Researcher: How does an antibody hold a surface where small hydrophobic side chains and an exposed strand edge lie among acidic residues? That is the problem at this site on an SCP2 domain-containing protein from Brevibacillus.

The target is: MTVQETMAALADKINANPAGLEGLRAVFHFQLKDSGLFQITFSENAVSVVEGGPDEAACILEMSDSNFIKLVRGELNPTMAFMMGKLKVKGDLGLSLKLQSILQKYQ

The starting antibody Fv is: VH: EVQLVQSGAELKKPGESLKISCKASGYRSTNYRIVWVRQMPGEGLEWMGSIYVSDSDTRYSLSFEGRVTFSVDKSTTTAYLQWSSLKVSDSAIYYCARNFRVIYAKGLKDPWGQGTLVTVSS VL: DIVMTQSPSSLSASVGDRVTITCRASQSIGSYLNWYQQKPGKAPKVLIYAASRLNSGIPSRFSGSGSGSHFTLTISSLQPEDFATYYCQEDPSPYRLTFGQGTKVEIK

Modeller: Every structure and binding outcome here is computed, not measured. Numbering runs sequentially along each chain. Heavy-chain CDR-H3 pairs its backbone with target Val49 and Glu51 and reaches a neighbouring helix, while CDR-H1 meets the target loop from Gly53 to Glu56. Each variant is compared with the parent sequence, meaning the best design so far.

Researcher: Would aspartate in place of heavy-chain Tyr104, with histidine in place of heavy-chain Leu108, tighten or loosen the grip?

Modeller: Loosen it, by prediction. Tyr104 lies against target Ala11, Asp12 and Asn15, hydrogen-bonding to Asp12, and Leu108 rests on target Ser48. The variant has no reliable pose, though an aspartate near Asp12 could be repelled.

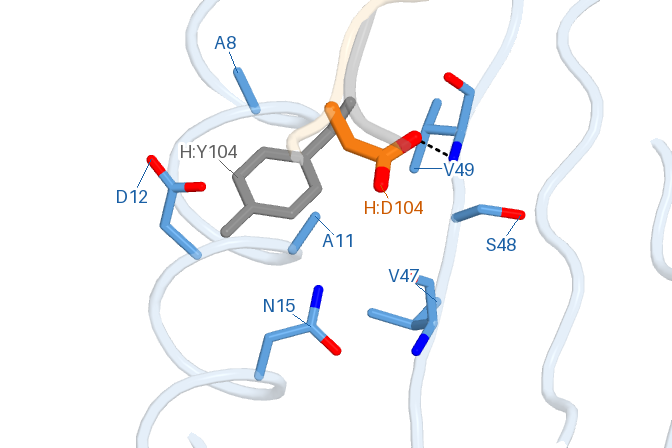
Aspartate in place of heavy-chain Tyr104, with the old side chain gray, the new one orange, and target residues including Asp12 blue. Only one of the repeated predictions is pictured each time, with dashes for its possible hydrogen bonds; some don't hold up in repeat predictions, and the text doesn't count them.

Researcher: Verdict on tyrosine in place of Ser29, tryptophan in place of Ile103 and phenylalanine in place of Tyr104, all heavy-chain?

Modeller: Predicted detrimental. Ser29 hydrogen-bonds to the backbone of target Gly53, and Ile103 fits among target Ala8, Val49 and Glu51. The new geometry is uncertain, but large rings may crowd both spots, and phenylalanine has no hydroxyl for target Asp12.

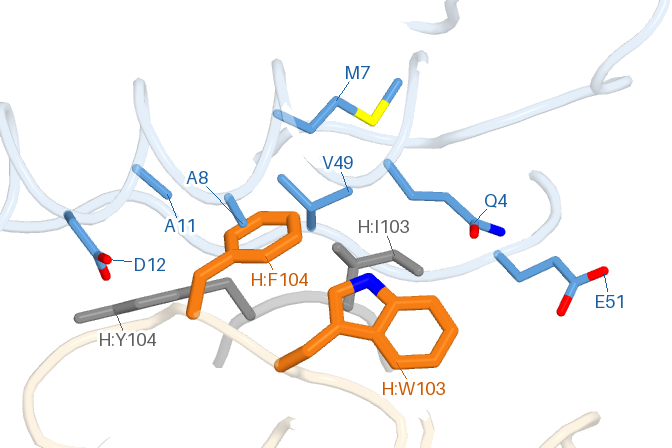
Heavy-chain Phe104 and Trp103 near target Ala8, Asp12 and Val49.

Researcher: How would serine in place of heavy-chain Arg101, leucine in place of heavy-chain Tyr104 and lysine in place of light-chain Arg53 change the interaction?

Modeller: It is expected to weaken. No dependable pose emerges, but serine cannot keep Arg101's salt bridge to target Glu51, nor leucine the hydrogen bond to target Asp12. Arg53 only grazes that aspartate to begin with.

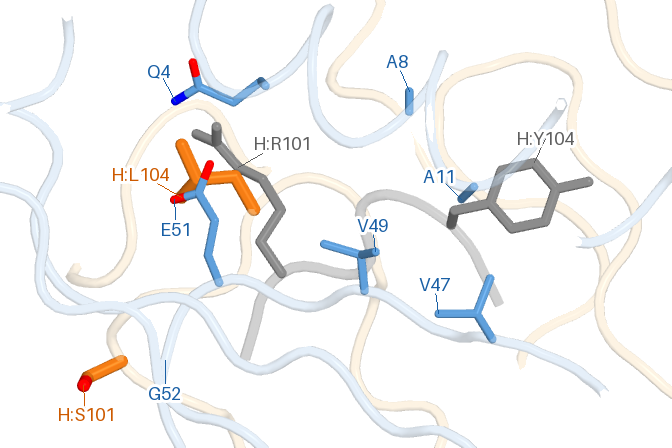
Heavy-chain Leu104 and Ser101, laid onto the parent pose, near target Ala11 and Glu51.

Researcher: Would tyrosine in place of Arg101, methionine in place of Ile103 and asparagine in place of Leu108, all heavy-chain, tighten or loosen the grip?

Modeller: Loosen it, as modelled. Tyrosine lacks the charge that pairs with target Glu51, methionine is more flexible than isoleucine, and asparagine is more polar than leucine. Any could matter, and the new contacts are unresolved.

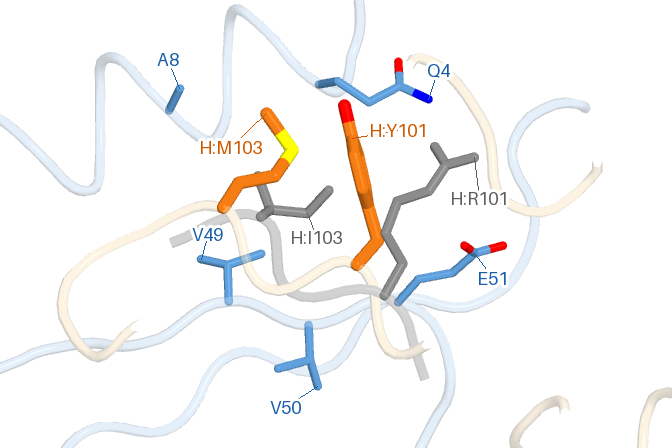
Heavy-chain Met103 and Tyr101 beside target Val49 and Glu51.

Researcher: Verdict on leucine in place of heavy-chain Ile103 and methionine in place of heavy-chain Leu108?

Modeller: Detrimental in the predictions, with no settled pose. Both swaps stay hydrophobic, so shape may matter. Isoleucine branches next to the backbone, which favors the extended form suited to pairing with target Val49, whereas leucine branches farther out.

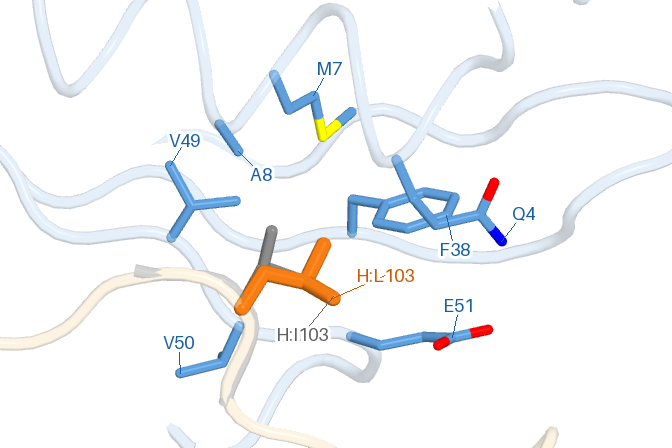
Leucine in place of heavy-chain Ile103, near target Ala8, Phe38 and Val49.

Researcher: How would valine in place of heavy-chain Tyr104, tyrosine in place of heavy-chain Leu108 and lysine in place of light-chain Pro94 change the interaction?

Modeller: It would strengthen greatly, by prediction, and this becomes the parent sequence. Val104 gives up the hydrogen bond to target Asp12 but settles against target Ala8 and Ala11, keeping its backbone pairing. A compact nonpolar group plausibly suits those alanines. Tyr108 meets target Val50, heavy-chain Lys106 gains contact with target Ala46, and Lys94 just brushes target Glu51. No single swap can take the credit.

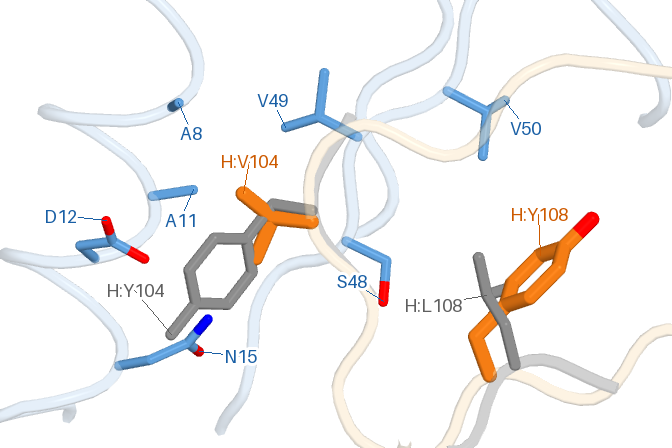
Heavy-chain Val104 and Tyr108 with target Ala8, Ala11 and Val50.

Researcher: Would aspartate in place of heavy-chain Asn31 and tyrosine in place of heavy-chain Phe100 tighten or loosen the grip?

Modeller: Loosen it, the predictions say. Tyr100 still covers target Val50 and Pro54, while Asp31 adds contact with target Leu37 and a backbone bond to target Gly53. The contacts don't explain the loss, though extra negative charge may be unwelcome on this acidic surface.

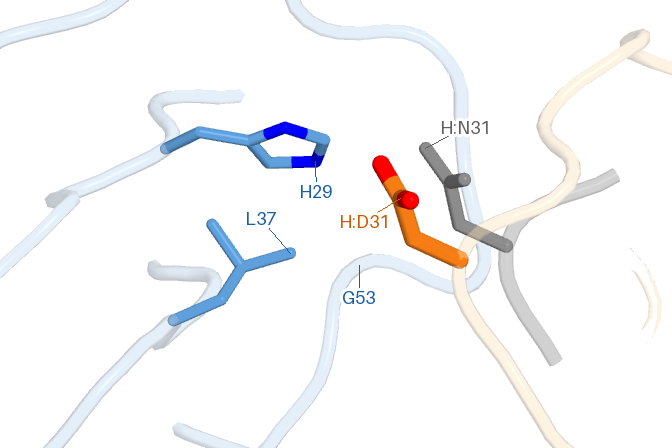
Aspartate in place of heavy-chain Asn31, near target Leu37 and Gly53.

Researcher: Verdict on valine in place of Phe100, asparagine in place of Ile103 and tryptophan in place of Tyr108, all heavy-chain?

Modeller: Strongly detrimental, as computed, and the variant cannot be placed reliably. Valine removes the ring over target Val50 and Pro54. Asparagine puts an amide where Ile103 touches target Ala8, Phe38 and Val49, probably a poor match for that nonpolar patch.

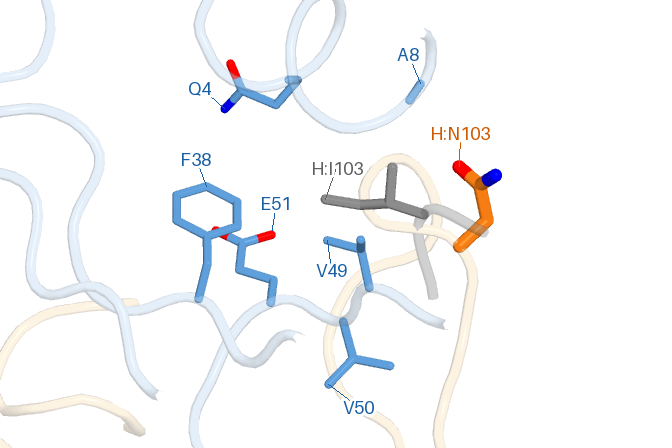
Asparagine in place of heavy-chain Ile103, near target Phe38 and Val49.

Researcher: How would valine in place of Tyr32, tyrosine in place of Arg101 and isoleucine in place of Val104, all heavy-chain, change the interaction?

Modeller: It is predicted to weaken sharply. The ring resting on target Pro54 and the charge facing target Glu51 both go, while isoleucine needs more room by the helix. Without a trustworthy pose, these remain possible causes.

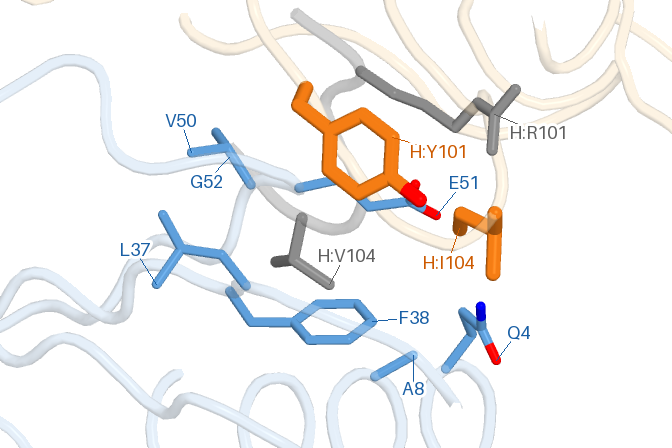
Heavy-chain Ile104 and Tyr101, laid onto the parent pose, with target Ala8 and Glu51.

Researcher: Would valine in place of heavy-chain Arg28 and glutamine in place of light-chain Asn55 tighten or loosen the grip?

Modeller: Tighten it, as modelled, and both swaps carry forward. The salt bridge to target Glu56 disappears, and Val28 only skims the loop. However, heavy-chain Tyr27 now pairs its backbone with Glu56, and heavy-chain Ser29 gains hydrogen bonding to the backbone of target Pro54. CDR-H1 may sit more snugly. Light-chain position 55 makes no lasting contact either way.

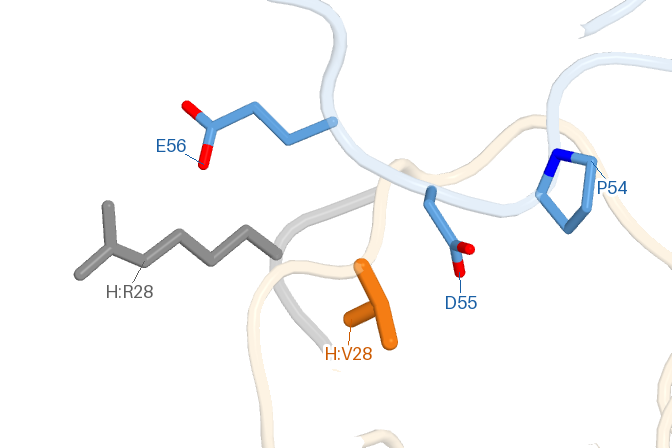
Valine in place of heavy-chain Arg28, beside target Pro54, Asp55 and Glu56.

Researcher: Verdict on leucine in place of heavy-chain Ser29 and phenylalanine in place of heavy-chain Tyr108?

Modeller: Predicted to be highly detrimental. Each swap removes a hydroxyl: serine's bonds to the target backbone at Gly53 and Pro54, and tyrosine's to target Asp55. Heavy-chain Tyr27 also loses its backbone bond. Both new side chains still touch the target, but that apparently fails to compensate.

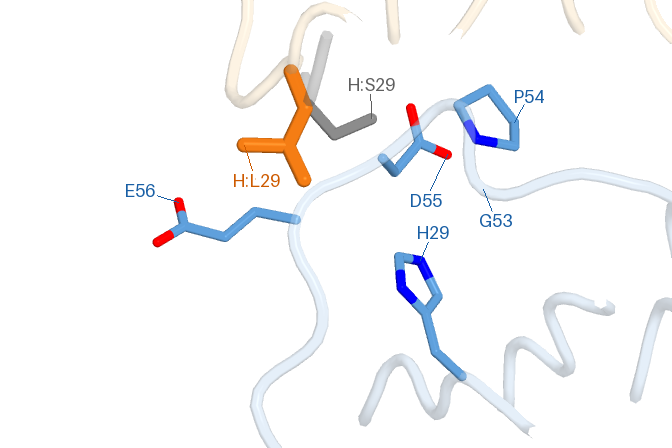
Leucine in place of heavy-chain Ser29, along target Gly53 to Glu56.

Researcher: How would tryptophan in place of heavy-chain Tyr32, glutamine in place of heavy-chain Val104 and lysine in place of light-chain Arg53 change the interaction?

Modeller: It would weaken markedly, by computation. Trp32 keeps contact with target Pro54. Gln104 hydrogen-bonds to target Asp12 but leaves target Ala8, and Lys53 loses the salt bridge that Arg53 makes with Asp12 in this parent. The new polar contact seems insufficient.

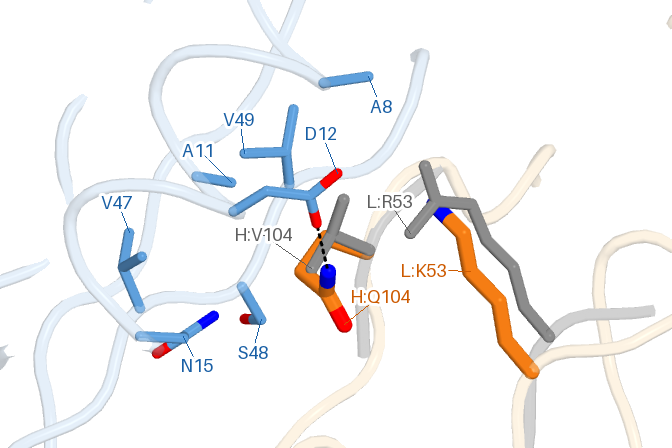
Heavy-chain Gln104 and light-chain Lys53 near target Ala8, Ala11 and Asp12.

Researcher: Would tryptophan in place of heavy-chain Phe100, lysine in place of light-chain Arg53 and histidine in place of light-chain Lys94 tighten or loosen the grip?

Modeller: Loosen it considerably, by prediction, leaving no clear pose. Tryptophan may be too large for phenylalanine's seat on target Val50 and Pro54, and the salt bridge to target Asp12 may suffer. Lys94 has no stable contact to lose.

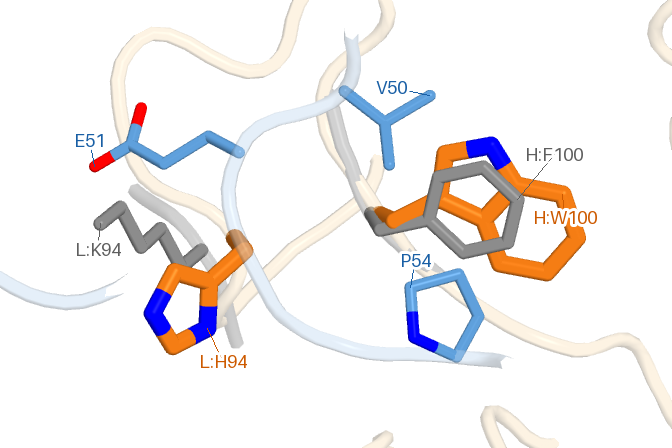
Heavy-chain Trp100 and light-chain His94 with target Val50, Glu51 and Pro54.

Researcher: Verdict on glutamate in place of Ser29, aspartate in place of Asn31 and leucine in place of Ile103, all heavy-chain?

Modeller: Very detrimental, as modelled. The pose is uncertain, but CDR-H1 loses its serine hydroxyl and gains negative charges that could repel target Asp55 and Glu56. Leucine also alters the shape offered to target Phe38 and Val49.

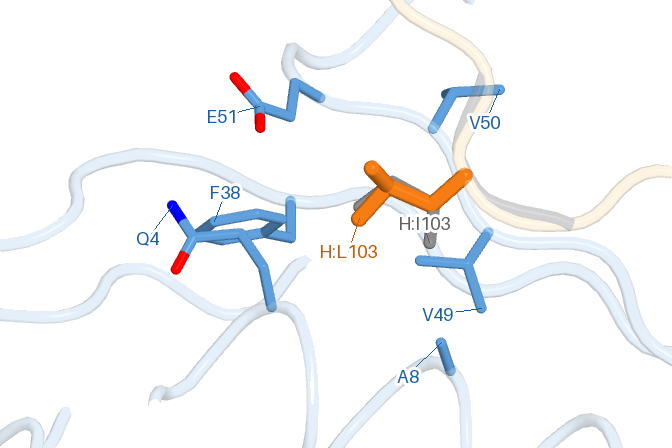
Leucine in place of heavy-chain Ile103, with target Phe38, Val49 and Glu51.

Researcher: How would isoleucine in place of both Val102 and Val104, with arginine in place of Lys106, all heavy-chain, change the interaction?

Modeller: It is expected to weaken greatly. In the parent sequence, these residues touch target Val50, the helix alanines and Asn15, respectively. Each swap preserves chemistry but adds bulk, so crowding is plausible, though no firm pose confirms it.

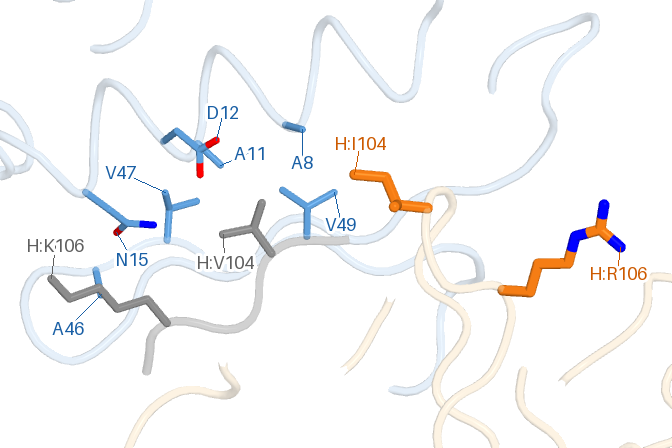
Heavy-chain Ile104 and Arg106, laid onto the parent pose, near target Ala11 and Asn15.

Researcher: Would valine in place of heavy-chain Ile103, methionine in place of heavy-chain Val104 and asparagine in place of light-chain Arg53 tighten or loosen the grip?

Modeller: Loosen it substantially, as computed. Backbone pairing survives, but the shorter Val103 no longer reaches target Ala8, Phe38 or Glu51. Met104 also loses Ala8, and Asn53 drops the bridge to target Asp12. Strand pairing alone appears not to be enough.

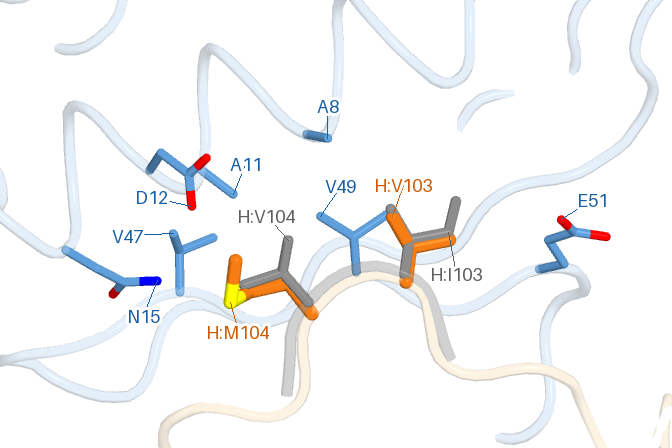
Heavy-chain Met104 and Val103 with target Ala8, Ala11 and Val49.

Researcher: Verdict on threonine in place of Asn31, leucine in place of Val104 and methionine in place of Tyr108, all heavy-chain?

Modeller: Strongly detrimental, by prediction. Thr31 gains hydrogen bonding to target Gly53, but Leu104 trades target Ala8 for the charged Asp12, and Met108 loses tyrosine's contacts with target Ser48 and Asp55. Those changes presumably outweigh the gain.

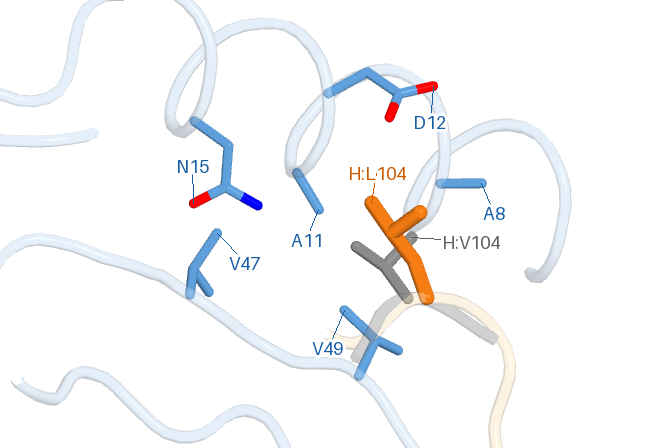
Leucine in place of heavy-chain Val104, near target Ala8, Ala11 and Asp12.

Researcher: How would tyrosine in place of heavy-chain Arg33, leucine in place of heavy-chain Tyr108 and glutamine in place of light-chain Arg53 change the interaction?

Modeller: It is predicted to strengthen, and all three swaps are kept. The restored Leu108 lies against target Val50, and heavy-chain Val104 gains packing with target Val49. Yet the tyrosine's bond to target Asp55 and the bridge to target Asp12 vanish, along with some packing by heavy-chain Val102 and Ile103. Neither Arg33 nor Tyr33 holds a steady contact, so the contacts don't readily explain the gain.

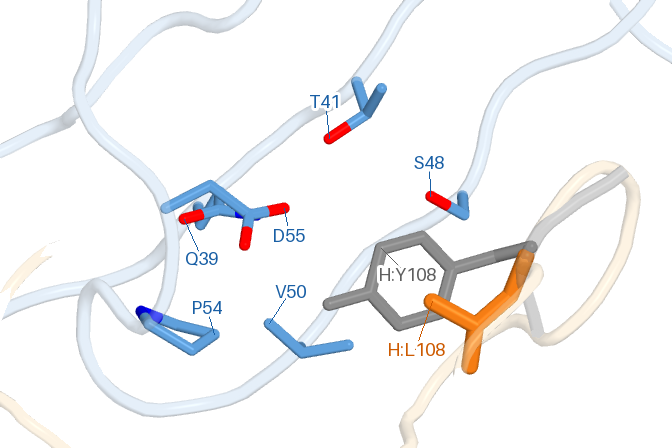
Leucine in place of heavy-chain Tyr108, near target Ser48, Val50 and Asp55.

Researcher: Which design is best overall?

Modeller: That last variant, predicted to bind far better than the start. It carries heavy-chain Val28, Tyr33 and Val104, and light-chain Gln53, Gln55 and Lys94.

Its sequence is: VH: EVQLVQSGAELKKPGESLKISCKASGYVSTNYYIVWVRQMPGEGLEWMGSIYVSDSDTRYSLSFEGRVTFSVDKSTTTAYLQWSSLKVSDSAIYYCARNFRVIVAKGLKDPWGQGTLVTVSS VL: DIVMTQSPSSLSASVGDRVTITCRASQSIGSYLNWYQQKPGKAPKVLIYAASQLQSGIPSRFSGSGSGSHFTLTISSLQPEDFATYYCQEDPSKYRLTFGQGTKVEIK

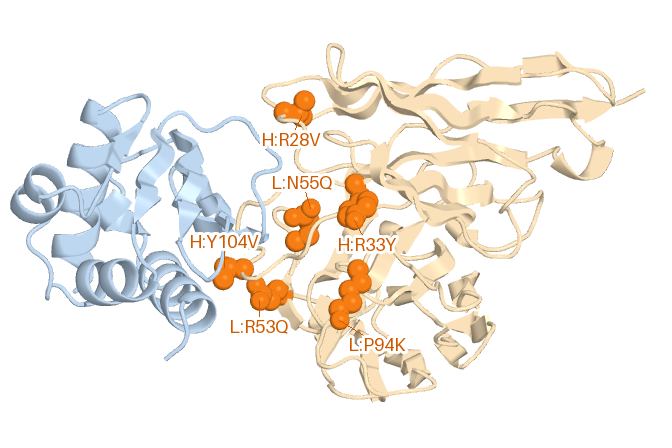
The final complex, with the target pale blue, the binder pale orange, and side chains that differ from the start as orange spheres.

Researcher: What does this target want from a binder?

Modeller: The predictions favor backbone pairing supported by closely fitting side chains. In heavy-chain CDR-H3, Arg101, Ile103, Val104 and Lys106 bond to the target strand at Ser48, Val49 and Glu51. The favored side chains are isoleucine at 103 against target Phe38 and Val49, compact valine at 104 against the helix alanines, and phenylalanine at 100 over target Val50 and Pro54. Arginines at 98 and 101 answer target Asp55 and Glu51, while 108 accommodates leucine or tyrosine.

In heavy-chain CDR-H1, they favor a small hydroxyl at 29 for the target loop's backbone, tyrosine at 32 on target Pro54, and backbone pairing between Tyr27 and target Glu56. Salt bridges to target Glu56 and Asp12 appear dispensable.

Because the swaps come in groups, each preference is an inference. With that caution, the predictions favor avoiding added negative charge, bulk at heavy-chain 29 or 100, replacement of heavy-chain Ile103, and anything larger than valine at heavy-chain 104.